# Substitutions in a minibinder against a DUF2732 protein

The target, a DUF2732 domain-containing protein from Morganellaceae: MDIEQLIKINREDERKAMAERSASRLENIASHILANKLDHAASAELLMSEAENIEHQAQELEYV

The starting design, an 88-residue minibinder: SPPISLAEFTRKLAIIVSEARDAMEDNPEAADELVLLGAVGLTKYTRGQMTAKEVVDELIDFIDENVEDEEDRENFKARLRQAGEEAS

The site was a largely helical surface running from target Ala19 to Glu55. Binder helix 1 lay against His40, Leu47, Met48, Ala51, Ile54 and Glu55, while helix 2 covered the stretch from Ala19 to Leu34 and reached His40 and Ser43.

All structures and binding effects were computed, and none was tested experimentally. Each variant was compared with the reference, the best design up to that point.

## L36R

L36R scored below the starting design. Binder Leu36, on helix 2, had rested against target Ala30 and Leu34, whereas the arginine variant could not be placed reliably. A long, charged side chain probably suited this nonpolar patch poorly.

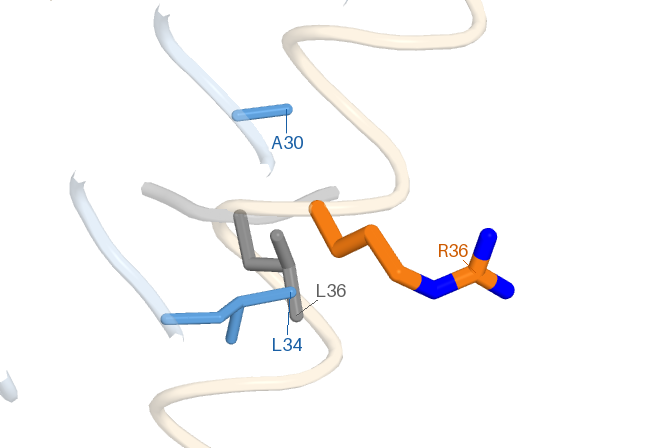
L36R beside target Ala30 and Leu34, with the old side chain gray, the new one orange and target residues blue. Here and below, any dashes link polar atoms that lie close in one sampled model; the discussion ignores those that don't recur across predictions.

## V35Y

V35Y brought a predicted loss. Valine on helix 2 had packed against target His40 and Ser43, and no dependable binding pose emerged with tyrosine. The aromatic ring may have needed more room than was available.

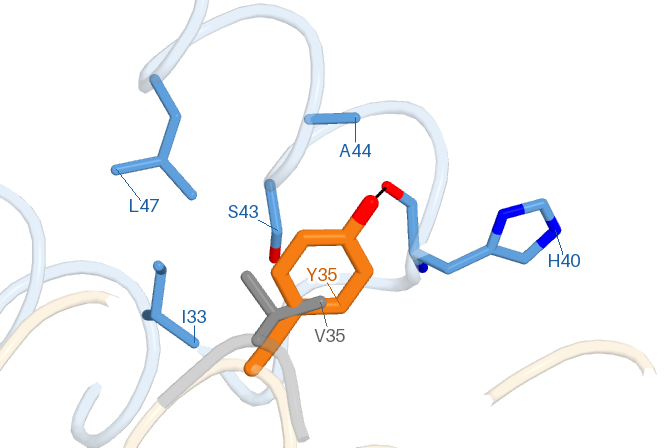
V35Y with target Ile33, His40, Ser43 and Leu47.

## R21K

R21K fell below the reference. Arginine on helix 1 had lain against target His40 and hydrogen-bonded to its backbone. Lysine left the binding geometry uncertain, suggesting that positive charge alone did not reproduce that interaction.

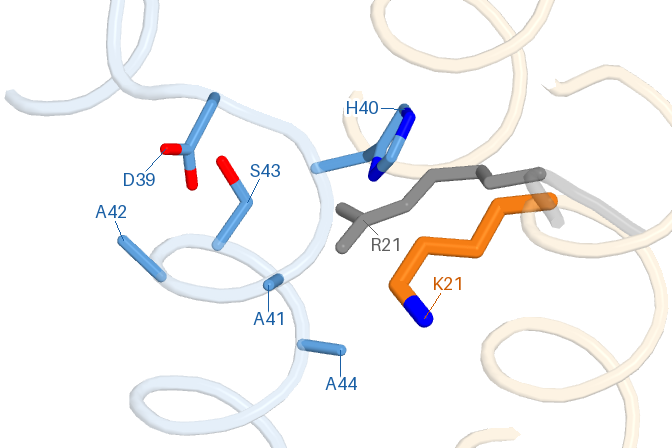
R21K near target Asp39, His40 and Ala41.

## D32R

D32R gave a predicted gain and became the reference. Aspartate on helix 2 had only grazed target Leu38, Asp39 and His40. Arginine packed against target Ile33, which binder Leu36 now also contacted. The longer side chain probably added useful surface, and removing a negative charge near target Asp39 may have helped.

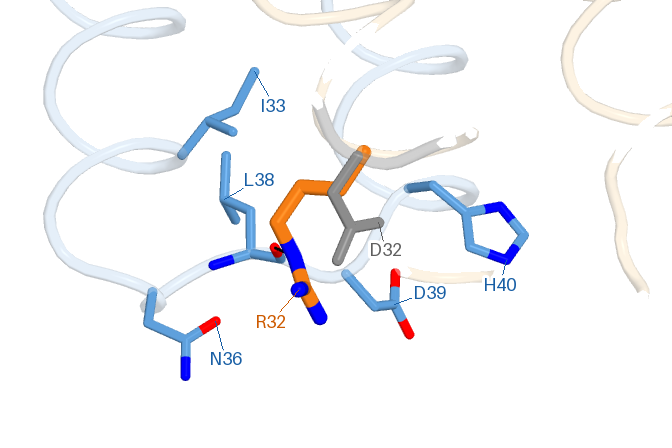
D32R with target Ile33, Leu38, Asp39 and His40.

## L36V

L36V scored far above the reference and was carried forward with D32R. Leucine had touched target Ala30, Ile33 and Leu34, and valine kept Ile33 and Leu34. Elsewhere, binder Val17 gained a backbone hydrogen bond to target His40, and Arg32 reached target Lys37. Binder Arg21 and Val35 lost contact with target Ala41 and Ile33, respectively. A smaller side chain that remained nonpolar may have let the helices settle together better.

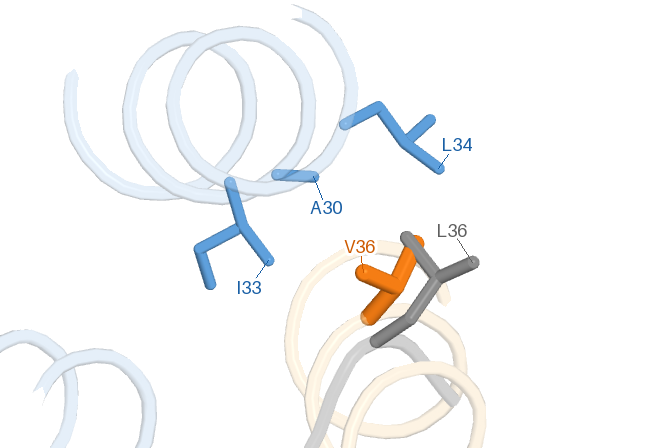
L36V against target Ala30, Ile33 and Leu34.

## S18K

S18K caused a large predicted loss against the D32R/L36V reference. Serine on helix 1 had made only glancing contact with target His40 and Ala44, yet lysine yielded no trustworthy complex. Even a lightly engaged position may be unable to accommodate a long, positively charged side chain.

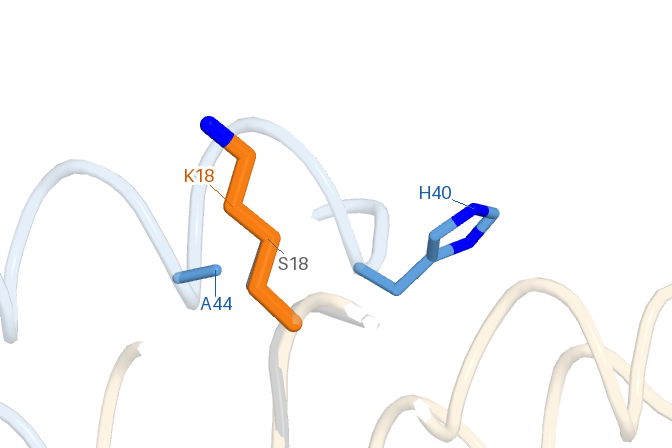
S18K near target His40 and Ala44.

## T10W

T10W scored far below the reference. Threonine on helix 1 had sat against target Leu47 and Ala51, while the tryptophan variant had no well-defined pose. Its bulky indole probably did not fit between the helices.

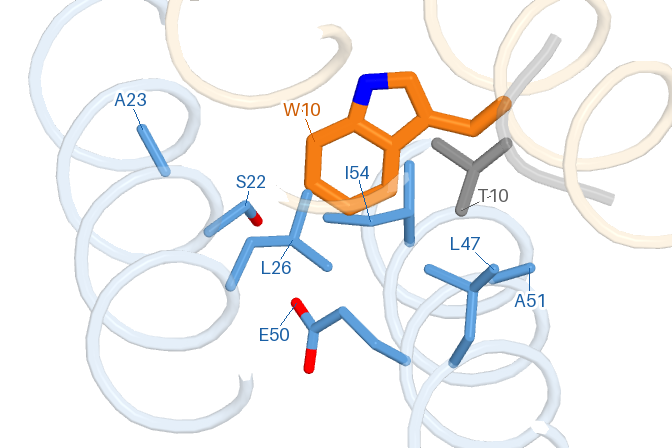
T10W among target Leu26, Leu47, Ala51 and Ile54.

## T46D

With T46D, the predicted loss was large. Threonine on helix 2 had covered target Ala19 and Ala23, and the aspartate variant could not be positioned with confidence. Alanine side chains offer a carboxylate no hydrogen bonds, so burying the charge was probably costly.

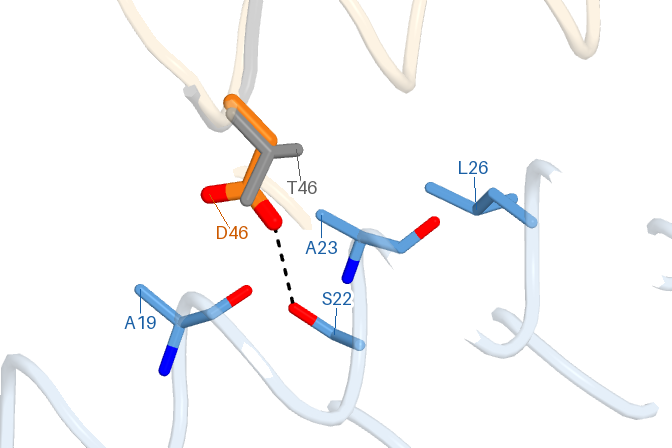
T46D beside target Ala19, Ser22, Ala23 and Leu26.

## R21G

R21G scored above the reference and was retained, giving R21G/D32R/L36V. Glycine gave up most of arginine's packing against target His40, but neighboring binder Asp22 gained hydrogen bonds to that histidine, including a backbone bond. Binder Val17 lost its own bond to His40, and Arg11 replaced Ile15 against target Met48. Removing the long side chain, which lysine had not done, may have allowed a better arrangement around His40.

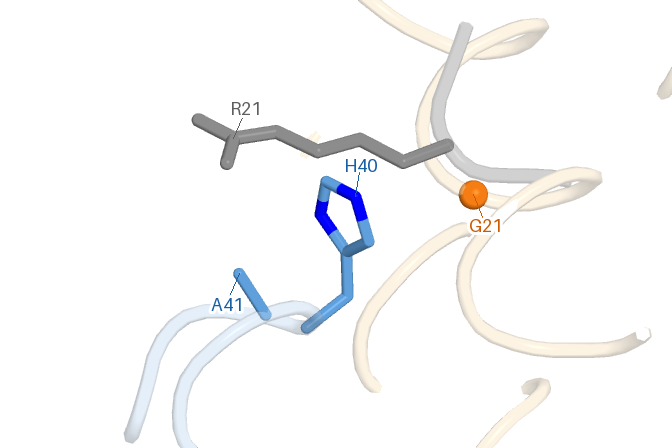
R21G next to target His40 and Ala41.

## R47I

R47I left the prediction essentially unchanged and was not kept. Arginine on helix 2 had formed salt bridges with target Glu20 and Glu27 and packed against Ala23. Isoleucine merely brushed Ala23, and binder Thr43 lost its packing against target Glu27. The bridges apparently contributed little overall, as often happens when water competes for charged groups.

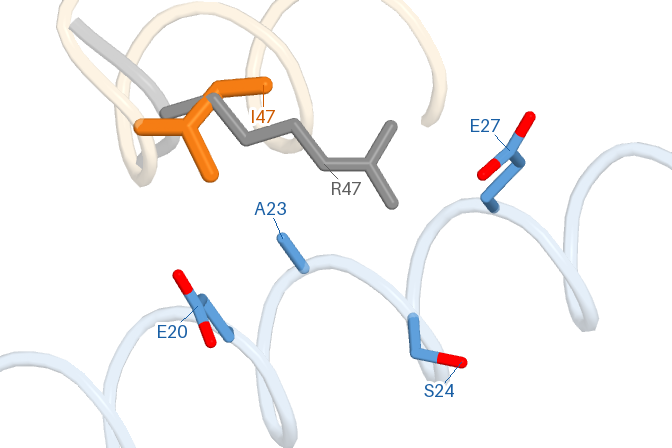
R47I with target Glu20, Ala23 and Glu27.

## R47K

R47K scored level with the reference, which stayed in place. Lysine preserved the contact with target Ala23 but neither salt bridge. Together with isoleucine, it suggested that this position did not depend on charge pairing.

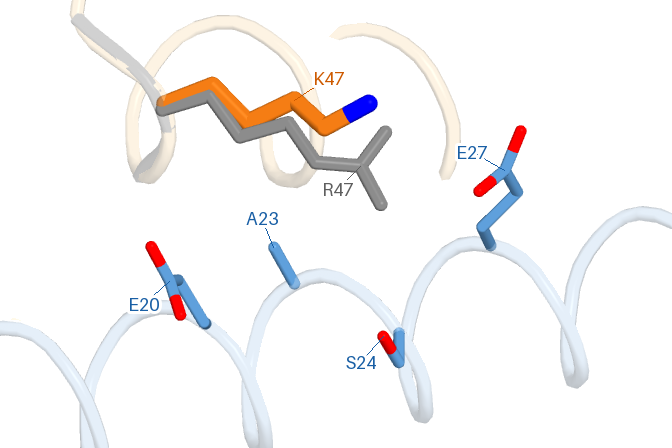
R47K facing target Glu20, Ala23 and Glu27.

## D22T

D22T made no appreciable predicted difference, so aspartate remained. On helix 1, threonine reproduced the hydrogen bonding to target His40, including the backbone bond. Negative charge therefore seemed unnecessary for this interaction.

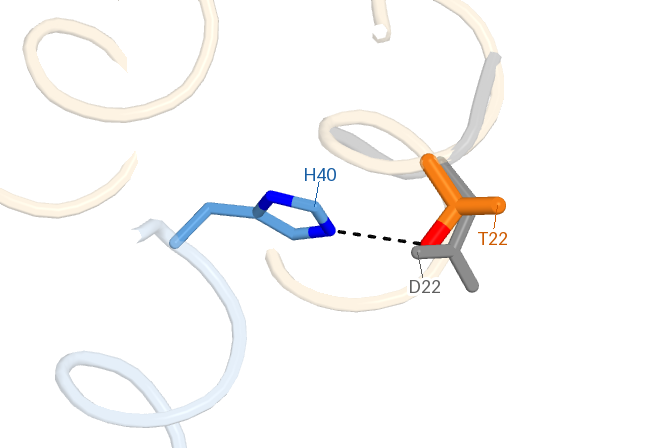
D22T beside target His40.

## V35N

V35N produced a predicted loss. Valine had packed against target His40, Ser43 and Leu47. Asparagine kept Ser43 and Leu47 and hydrogen-bonded to His40, while binder Asp22 lost its backbone bond to that histidine and Ile15 regained target Met48. The new bond may not have repaid the cost of burying an amide. Taken with V35Y, this pointed to a preference for a compact, nonpolar residue.

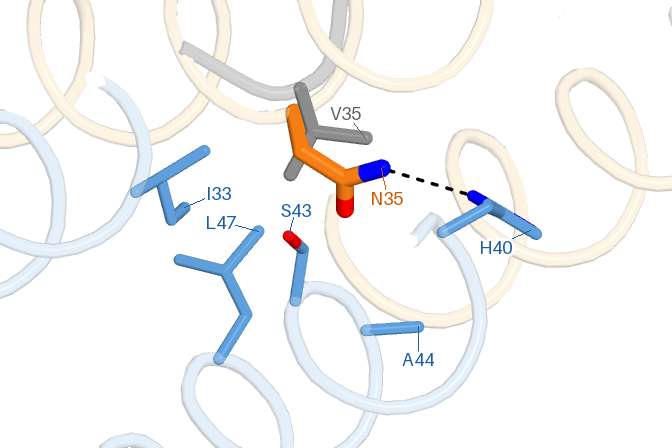
V35N among target His40, Ser43 and Leu47.

## S18A

S18A scored about the same as the reference and was not adopted. Like serine, alanine scarcely reached target His40 and Ala44, so the hydroxyl appeared dispensable.

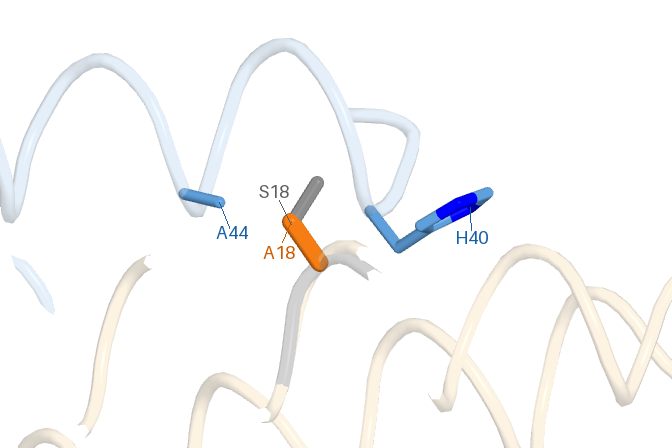
S18A near target His40 and Ala44.

## A7L

A7L came in below the reference. Leucine on helix 1 kept alanine's contacts with target Ile54 and Glu55 and added Ala51. Binder Ile15 replaced Arg11 against target Met48. Around target His40, binder Ser18 and Ala31 gained backbone hydrogen bonds, while Asp22 lost a hydrogen bond and Val35 its packing. These distant changes suggested that the larger side chain shifted the binder unfavorably.

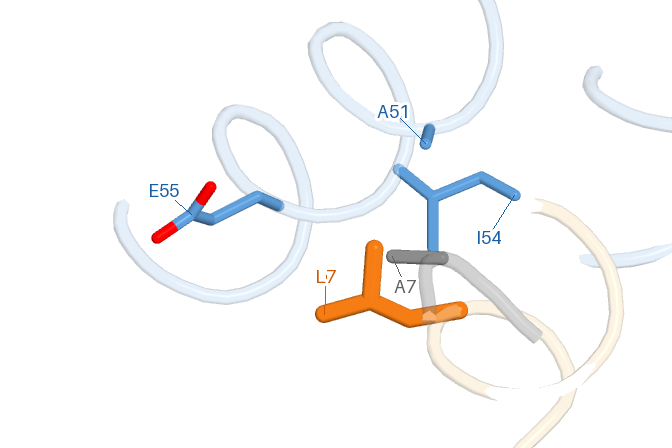
A7L against target Ala51, Ile54 and Glu55.

## S18Q

S18Q was neutral in the prediction, and serine stayed. Where serine had hardly touched the target, glutamine made a backbone hydrogen bond to His40 and packed against Ala44. Binder Ile15 also regained target Met48. The added contacts brought no evident benefit, but tolerance of glutamine hinted that lysine's difficulty lay in its charge or extra reach.

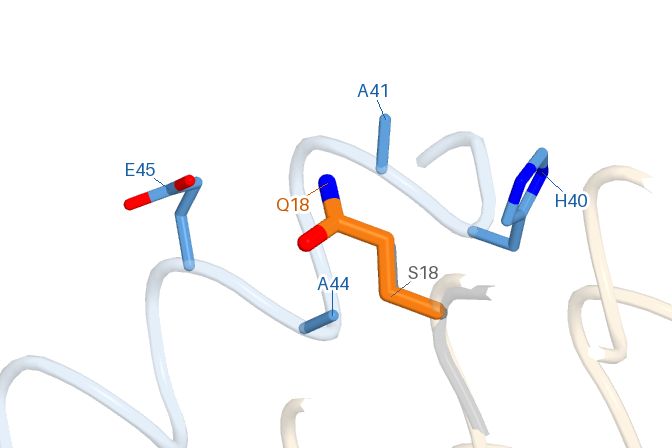
S18Q with target His40, Ala41, Ala44 and Glu45.

## A14W

A14W led to a large predicted loss. Tryptophan on helix 1 contacted target Leu47 and Met48, as alanine had, but binder Leu42 on helix 2 lost target Leu26. The local contacts did not explain the size of the loss, although the ring may have wedged the surfaces apart.

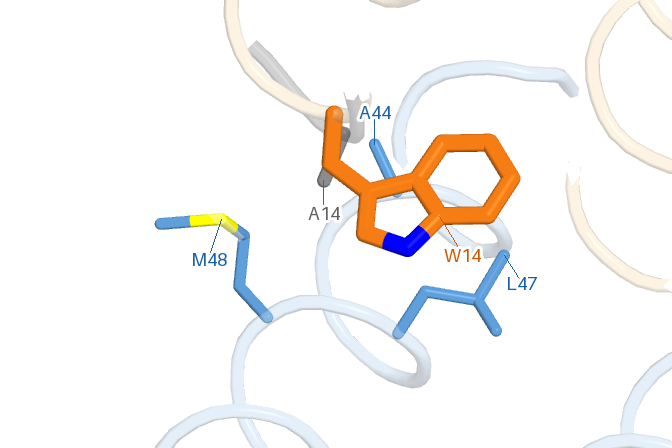
A14W against target Ala44, Leu47 and Met48.

## R11Q

R11Q scored on a par with the reference and was not carried forward. Glutamine on helix 1 kept arginine's packing against target Met48, now joined by binder Ile15, but lost the salt bridge to target Glu55. Either that bridge was worth little or the added packing offset its loss.

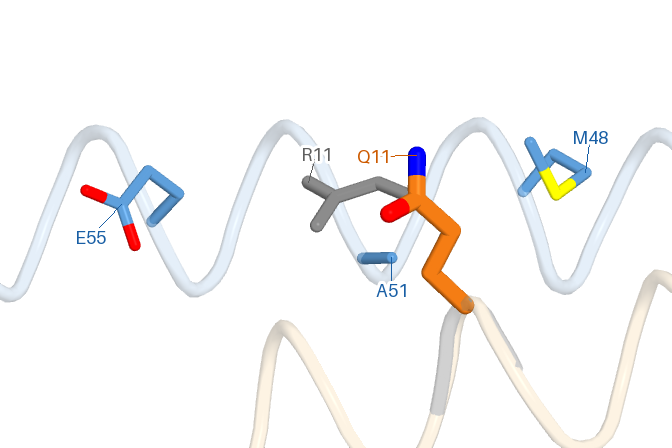
R11Q with target Met48, Ala51 and Glu55.

## R21G/D32R/L36V

The best design carried R21G/D32R/L36V and scored far above the start, with a confidently predicted interface.

Its sequence: SPPISLAEFTRKLAIIVSEAGDAMEDNPEAARELVVLGAVGLTKYTRGQMTAKEVVDELIDFIDENVEDEEDRENFKARLRQAGEEAS

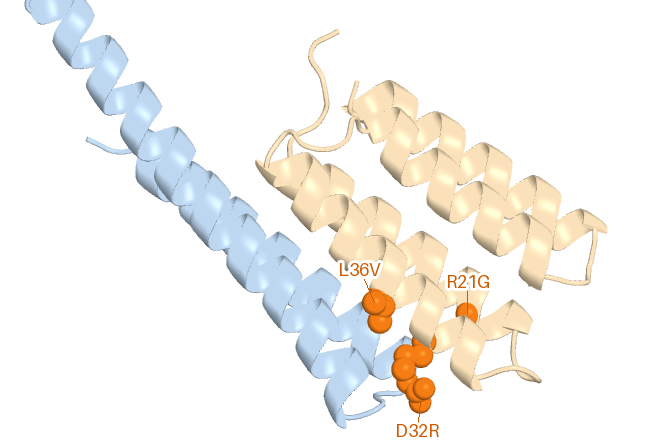
The final complex, with the target pale blue, the binder pale orange and the R21G/D32R/L36V substitutions as orange spheres.

## What this target wants from a binder

The predictions favored compact side chains where the helices met. On binder helix 1, Ala7, Thr10 and Ala14 fitted against the target surface from Leu47 to Glu55, and enlarging each brought a predicted loss. On helix 2, small nonpolar valines suited position 35, against target His40, Ser43 and Leu47, and position 36, against Ile33 and Leu34. Uncharged Thr46 suited target Ala19 and Ala23. Binder Leu6, Ala31, Ala39, Leu42 and Thr43 also lined the interface but were not varied.

Near the target loop, the models favored arginine at binder position 32, which in the final design packed against Ile33 and Lys37 and hydrogen-bonded to the backbone of Lys37 and Leu38. Target His40 was best served by binder Gly21 beside a hydrogen-bonding residue at 22, either aspartate or threonine. The salt bridges from binder Arg11 and Arg47 appeared dispensable when either residue was replaced.

The predictions argued against bulk at binder positions 7, 10, 14 and 35, a polar amide at 35, arginine at 36, aspartate at 46, and lysine at 18 or 21. Overall, they rewarded close fit more consistently than added contacts.